Mutations in a nanobody directed at a bacterial VOC family protein

Target, a bacterial VOC family protein: MSDGIGFIGFRTDRFDSMVRLFRDLIGLEVIRETAGATWFRLGTDAELHVYADADPDHAFFTTGPVVGLRVDDVDATRARLEADGLEMLTAIERSATAAWCHFRGPDGTVLEIIGPARR

Starting nanobody: QVQLVESGGGLVQAGGSLRLSCAASGFTVSNYEMGWYRQAPGKQRELVAAIGGLGFTNYGDSVKGRFTISRGNAKNTVYLQMNSLSVEDTAVYYCARSNGPGYYEPPNEENLYWGQGTQVTVSS

The two are predicted to dock like this:
Amino acid sequence: MSDGIGFIGFRTDRFDSMVRLFRDLIGLEVIRETAGATWFRLGTDAELHVYADADPDHAFFTTGPVVGLRVDDVDATRARLEADGLEMLTAIERSATAAWCHFRGPDGTVLEIIGPARR
Amino acid sequence: QVQLVESGGGLVQAGGSLRLSCAASGFTVSNYEMGWYRQAPGKQRELVAAIGGLGFTNYGDSVKGRFTISRGNAKNTVYLQMNSLSVEDTAVYYCARSNGPGYYEPPNEENLYWGQGTQVTVSS
């Protein structure tokens, strides 16, 4: 299991231009497209997502690129963040293999933690 | 065209090992959540193991510590190493792919792409 970054997310009012930048100029592999979101493969163990600003599910991405940091235990890490008084922005969400949630760092920066769906 | 072809099933003595393979075509396995499910006679299909595009894994409680899911990206193949097998592991094992790529897709068994299955029979 890799440490480090699992996710970088952009919310933008220049959706088509940002997608063109990553797809055509930088040359990242597109792995998913919808009308308001394009996802790219970023290395072997990370993803780069671009969201249109109209996407209501990512309206809170307001402080520039959102970095998703890999942690071994999302539930335990979230509990420590809450105990420190940080603002949690979402509940923990889960897929078959992953769990993640978003929060504000001490300076207000929107961040993500991501890890295994189960310990 | 999406295809999933399982192999490696068969008859094995209790305490033994098997390795299942799921050869995929029509998509890149490392971009999807891939899984092994099993169904014993008279039981519902259950998750055995899953591996996602971010490298995280998930295992059913009854197989944790005995089974290992992995993938060979150069061969576009997902594997299930099954150790310390018991008669309760007897089932048809199915390879499955998530409906869409990425780690944010909630699993829904009705929307998975399934292989044909491979029989594993554990004798005492």
């Amino acid at each position: 299991m890799s440490d480090g970054i699992g996710f970088i997310g952009f919310r933008t009012d220049r959706f088509d231009s940002m997608v063109r930048l990553f797809r055509d100029l930088i040359g990242l592999e597109v792995i998913r497209e919808t009308a308001g979101a394009t996802w790219f493969r970023l290395g072997t163990d990370a993803e780069l997502h671009v969201y249109a600003d109209a996407d209501p599910d990512h309206a809170f991405f307001t402080t520039g690129p959102v970095v998703g940091l890999r942690v071994d235990d999302v539930d335990a890490t979230r509990a420590r963040l809450e105990a420190d008084g940080l603002e949690m922005l979402t509940a923990i969400e889960r897929s078959a293999t992953a769990a993640w949630c978003h929060f504000r760092g001490p300076d207000g920066t929107v961040l993500e933690i991501i890890g295994p769906a189960r310990r | 065209q999406v295809q999933l072809v399982e192999s490696g099933g068969g008859l094995v003595q209790a305490g033994g090992s098997l390795r299942l393979s799921c050869a995929a075509s029509g998509f890149t396995v490392s971009n999807y959540e891939m899984g092994w499910y099993r169904q014993a006679p008279g039981k519902q299909r259950e998750l055995v193991a899953a591996i996602g595009g971010l490298g995280f894994t998930n295992y059913g409680d009854s197989v944790k510590g005995r089974f290992t899911i992995s993938r060979g990206n150069a061969k576009n193949t997902v594997y299930l190493q099954m150790n310390s097998l018991s008669v309760e592991d007897t089932a048809v094992y199915y390879c499955a792919r998530s409906n869409g790529p990425g780690y944010y897709e909630p699993p829904n068994e009705e929307n998975l792409y399934w292989g044909q299955g491979t029989q594993v029979t554990v004798s005492s």

At the starting site, the binder's CDR1 hydrogen-bonds to target loop S95–T97, CDR2 covers target A46, E47 and I114–P116, and CDR3 meets the aromatic target residues F7, W39, H49 and W100. Numbering is sequential along each chain and follows no antibody scheme. All structures and changes in binding are computed, not measured.

(1) G52P replaces a CDR2 glycine that grazes target T97. The predicted consequence for complex formation is a large loss. Proline packs against T97, but hydrogen bonds to target E29 and R41 disappear, suggesting that its rigid ring distorts the fit.

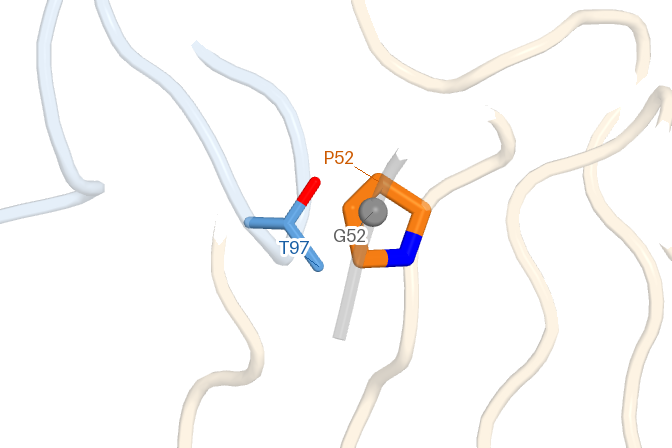
G52P beside target T97, with the old side chain gray, the new one orange and target residues blue. These views use one predicted model apiece and draw its polar contacts as dashes; only those that persist from model to model count as bonds in the text.

(2) E33Y+F56L+Y103E+Y104V alters all three CDRs. Binder E33 hydrogen-bonds to target S95–T97, F56 covers target I114–P116, and both tyrosines meet the aromatic patch. This mutant is predicted to fall far short of the working design. No reliable pose emerges, and no single mutation can be blamed.

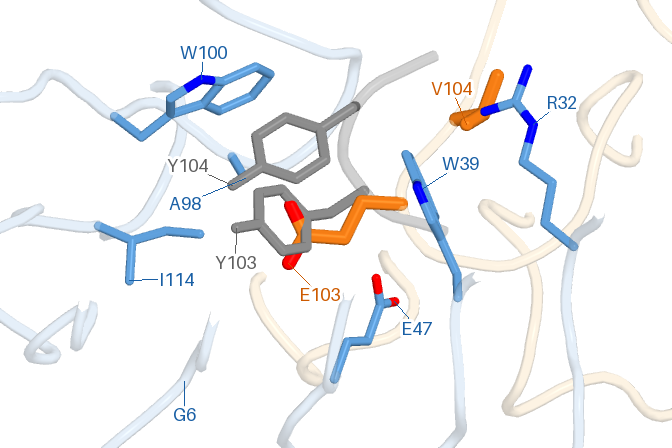
Y103E+Y104V laid onto the earlier pose, near target W39, E47 and W100.

(3) G52E+G55L enlarges two CDR2 glycines that brush target T97 and D45, respectively. The computed verdict is strongly destabilizing for binding. The mutant cannot be placed with confidence, so crowding or backbone strain remains conjecture.

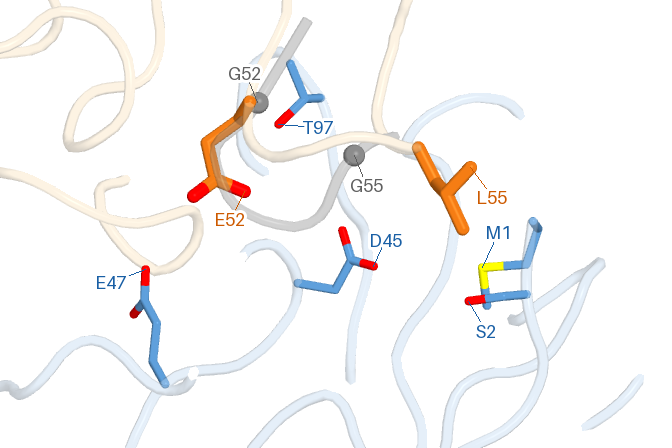
G52E+G55L with target M1, D45, E47 and T97.

(4) G102H changes a CDR3 glycine in marginal contact with target W39 and E47. Bearing this mutation, the binder is predicted to bind more strongly, and it becomes the working design. The pose shifts, with histidine lying against target F7, H49 and W100 and hydrogen-bonding to target E112. A polar ring plausibly suits this aromatic patch with its adjoining carboxylate.

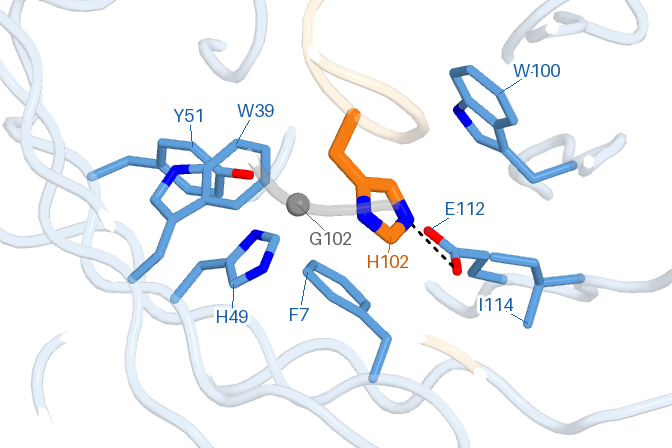
G102H among target F7, H49, W100 and E112, with the old binder laid onto the new pose.

(5) F56M+Y104L removes two rings: F56 contacts target R70, T97, A98 and I114–P116, while Y104 now contacts target D57, H58, E93 and W100. According to the prediction, the mutant is worse at holding the target. Methionine keeps only T97, A98 and G115, and leucine only W100, without the former hydrogen bond. Either reduction could be responsible.

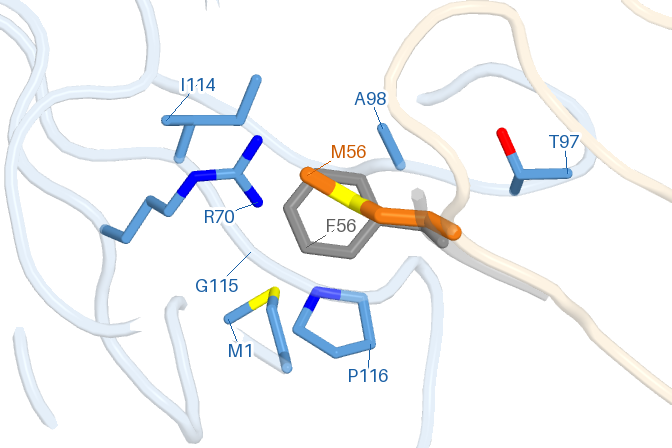
F56M with target R70, T97, A98 and I114–P116.

(6) E33N+G52Q+P101L+H102L changes two residues facing target loop S95–T97, a proline against target A98, W100 and I114, and the histidine bonded to target E112. The modelled result is a large loss of binding. The pose is uncertain, although disrupted hydrogen bonding at binder positions 33 and 102 may contribute.

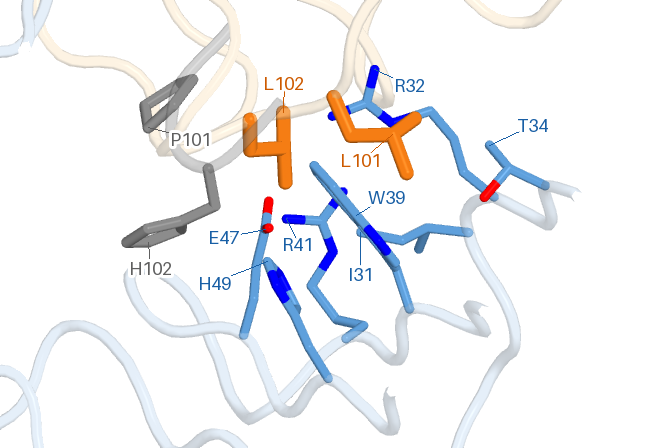
P101L+H102L laid onto the earlier pose, near target R32, W39 and H49.

(7) Y32R+Y59F replaces a CDR1 tyrosine resting on target R32 and a CDR2 tyrosine skimming target R118. With both in place, the binder is expected to underperform the working design. Binder F59 makes a backbone hydrogen bond to R118, but the new arginine sits close to target R32, where the like charges probably repel.

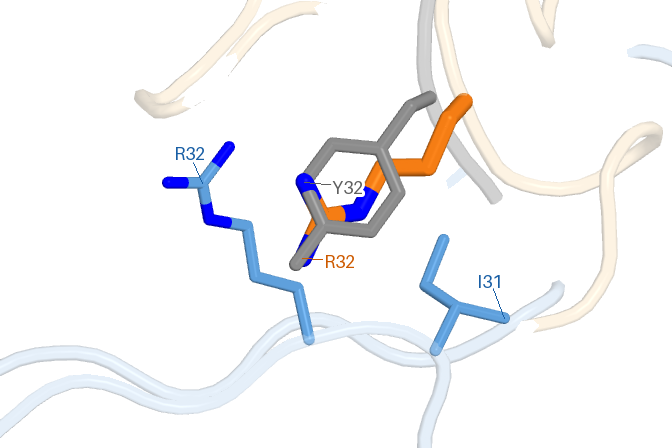
Y32R beside target I31 and R32.

(8) E33D+A50V+L54D+N99T alters residues contacting, in order, target S95–T97, A96, A46 and E47, and (faintly) R32. The set is computed to be strongly destabilizing for binding. No dependable pose results. Aspartate might be too short at binder position 33, or repelled by target E47 at position 54.

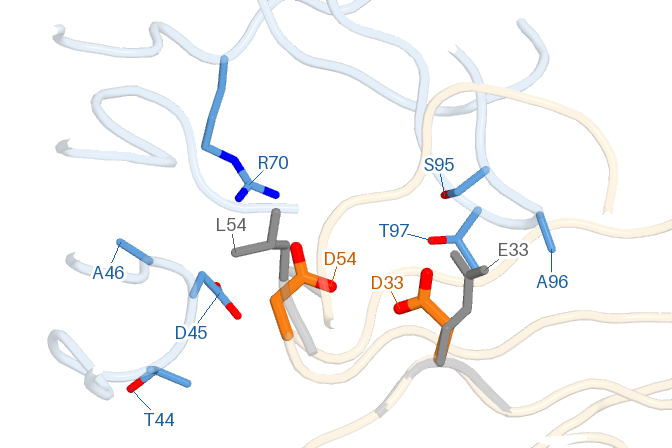
E33D+L54D laid onto the earlier pose, near target D45, A46, R70 and S95–T97.

(9) L54Y+F56D+N58D+N99D mainly affects CDR2, where L54 meets target A46 and E47, F56 covers target I114–P116, and N58 bonds to the target A96 backbone. N99 grazes target R32. The mutant is predicted to bind far less strongly. Y54 hydrogen-bonds to target A46 and E47, and D58 and D99 form salt bridges with target R118 and R32, but D56 retains almost no contact. The new polar pairs apparently cannot replace the lost hydrophobic packing.

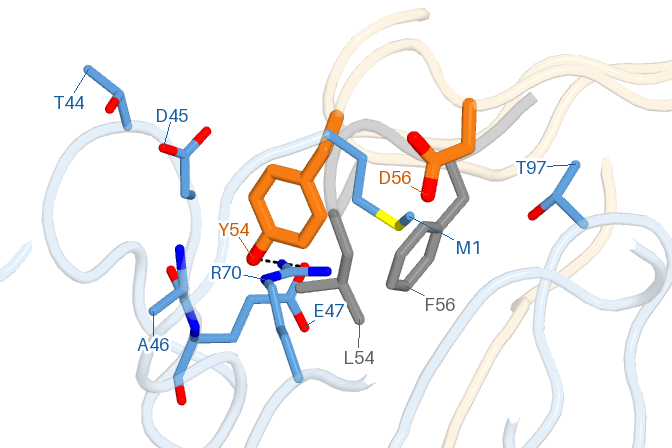
L54Y+F56D with target T44–E47, R70 and T97.

(10) H102S removes the ring that contacts target F7, H49, W100 and E112. The prediction is a weaker hold on the target. The pose shifts and serine only brushes target S95, suggesting that a small polar group cannot stand in for histidine.

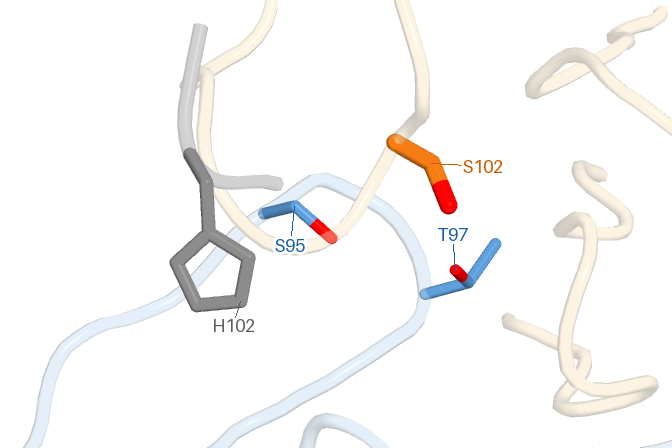
H102S near target S95 and T97, with the old binder laid onto the new pose.

(11) G53S+N108D changes a CDR2 glycine whose backbone bonds to target R41 and a CDR3 asparagine without lasting contact. The predicted effect on complex formation is a gain, and both mutations join the working design. Serine hydrogen-bonds to target R32 and E47, whereas D108 remains unengaged. Serine is thus the likelier cause, though it is not tested alone.

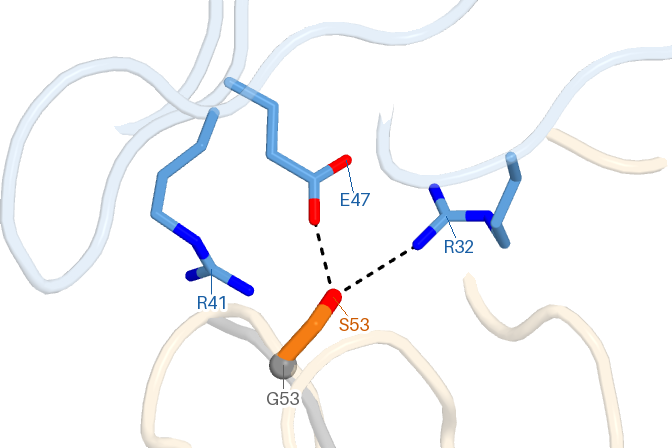
G53S with target R32, R41 and E47.

(12) G52A adds a methyl group to the glycine beside target T97. With it, the binder is predicted to underperform the working design. Alanine packs against T97, so the contacts do not explain the loss. Every mutant at this position fares worse, which may reflect a need for glycine's size or backbone freedom.

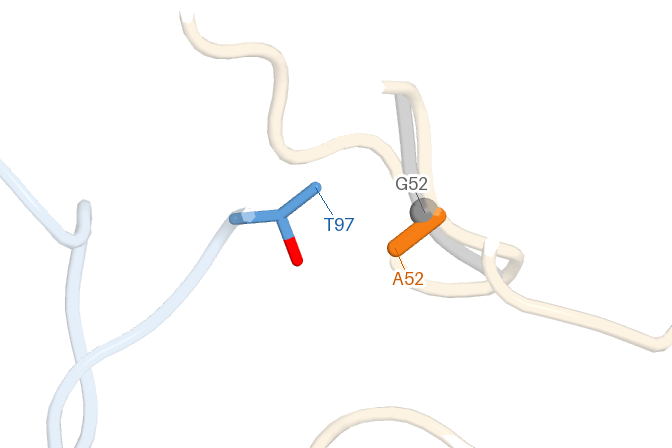
G52A beside target T97.

(13) H102G reverts the histidine that engages the aromatic patch and target E112. The computed verdict is destabilizing for binding. The pose shifts, and glycine scarcely reaches target W39 and E47. Binder Y103 regains target F7, apparently without compensating for the missing ring and hydrogen bond.

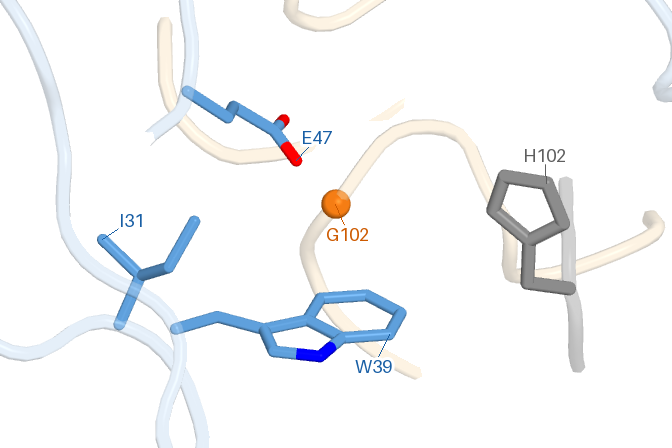
H102G near target I31, W39 and E47, with the old binder laid onto the new pose.

(14) S98T+Y104K+P107F+L112F changes four CDR3 residues, of which only Y104 has steady contacts, with target D57, H58, E93 and W100. The mutant is predicted to bind more strongly and becomes the working design. Lysine keeps only D57, F107 lies along target R94–A96, and binder H102 adds target W39. T98 and F112 make no stable contact. The added packing of F107 is a plausible cause, but no mutant isolates it.

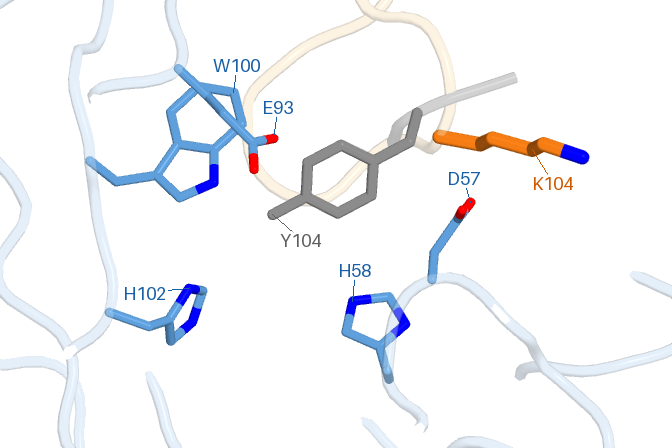
Y104K with target D57, H58, E93 and W100.

(15) G100E+H102G+K104Y+N111Y again alters CDR3. G100 grazes target S95 and W100, H102 occupies the aromatic patch, K104 meets target D57, and N111 has no steady partner. According to the prediction, the mutant holds the target less well. The pose shifts and none of the new residues keeps a contact. Losing histidine probably contributes, as in mutant 13.

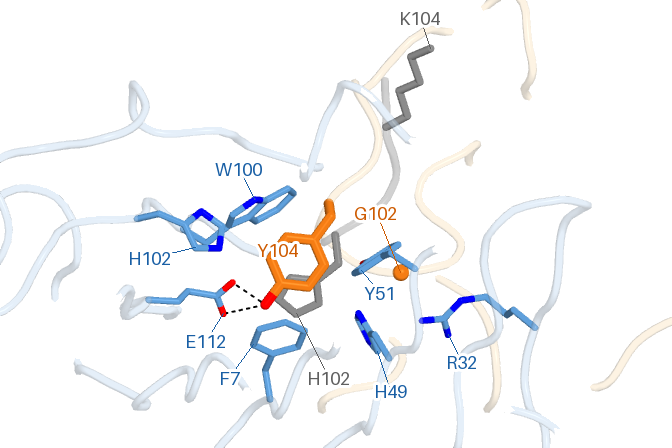
H102G+K104Y near target F7, H49, W100 and E112, with the old binder laid onto the new pose.

(16) Y32D+G55Y replaces the tyrosine against target R32 and a glycine lightly touching target M1 and D45. The predicted consequence is a loss of binding. Y55 gains target T44 and D45, but D32 finds no steady partner and binder N31 loses its backbone bond to target R32. Packing against this arginine may matter more than offering an opposite charge.

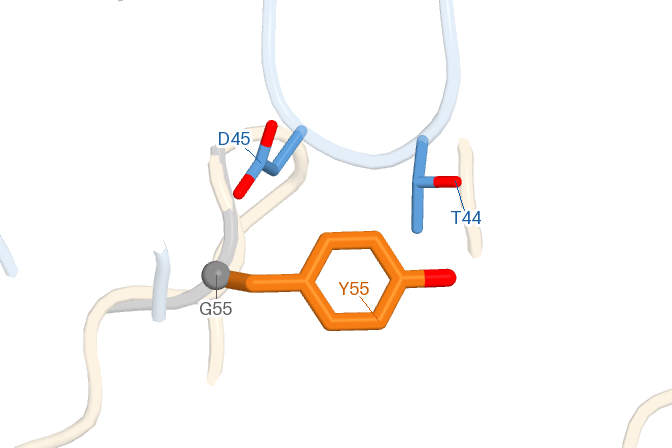
G55Y beside target T44 and D45.

(17) G55Y+F56M+T57L+H102Y changes two marginal contacts, G55 near target D45 and T57 near target T97, along with the rings on target I114–P116 and the aromatic patch. The mutant is predicted to perform far below the working design. Y55 reaches target T44 and D45, and Y102 keeps aromatic packing and the bond to target E112. However, M56 loses target M1 and P116, and L57 is unengaged. These modest changes do not readily explain so large a loss.

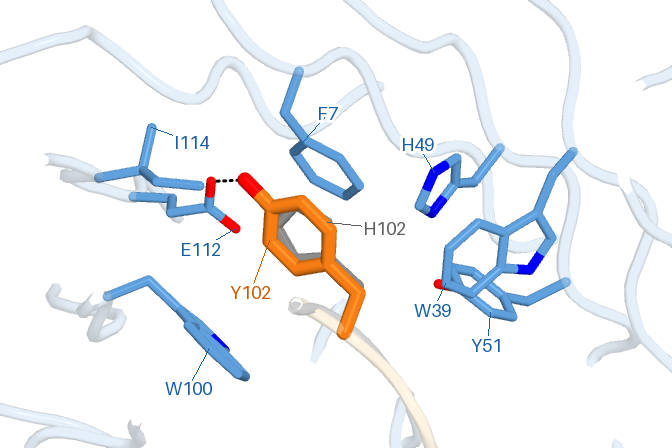
H102Y among target F7, H49, W100, E112 and I114.

The best design is mutant 14, which carries G53S+S98T+G102H+Y104K+P107F+N108D+L112F. Its interface is modelled with confidence, and its predicted binding is far better than that of the starting nanobody.

Final sequence: QVQLVESGGGLVQAGGSLRLSCAASGFTVSNYEMGWYRQAPGKQRELVAAIGSLGFTNYGDSVKGRFTISRGNAKNTVYLQMNSLSVEDTAVYYCARTNGPHYKEPFDEENFYWGQGTQVTVSS

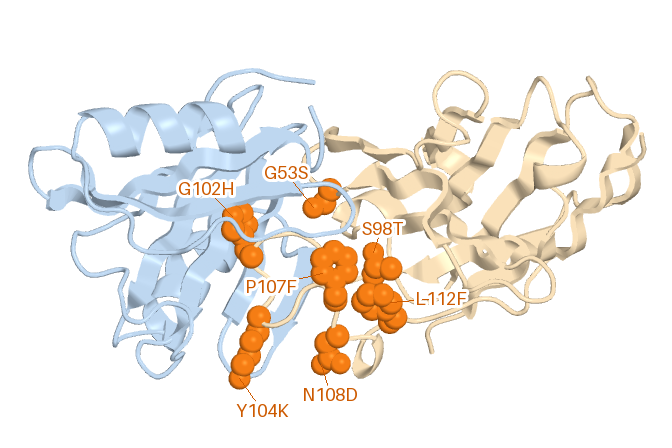
The final complex, with the target pale blue, the binder pale orange and side chains differing from the start as orange spheres.

The predictions favor a binder with histidine at 102, packed into the target's aromatic patch and bonded to target E112, the preference best supported by single mutations. Combined mutations suggest glutamate at 33 for hydrogen bonds to target S95–T97, phenylalanine at 56 over target I114–P116, leucine at 54 against target A46 and E47, and tyrosine at 32 against target R32. Serine at 53, bonded to target E47, and phenylalanine at 107, along target R94–A96, each accompany a predicted gain. The predictions disfavor replacing glycine at 52 or shrinking residue 102 and, less certainly, placing bulk at 55 or charge at 32, 54 or 56.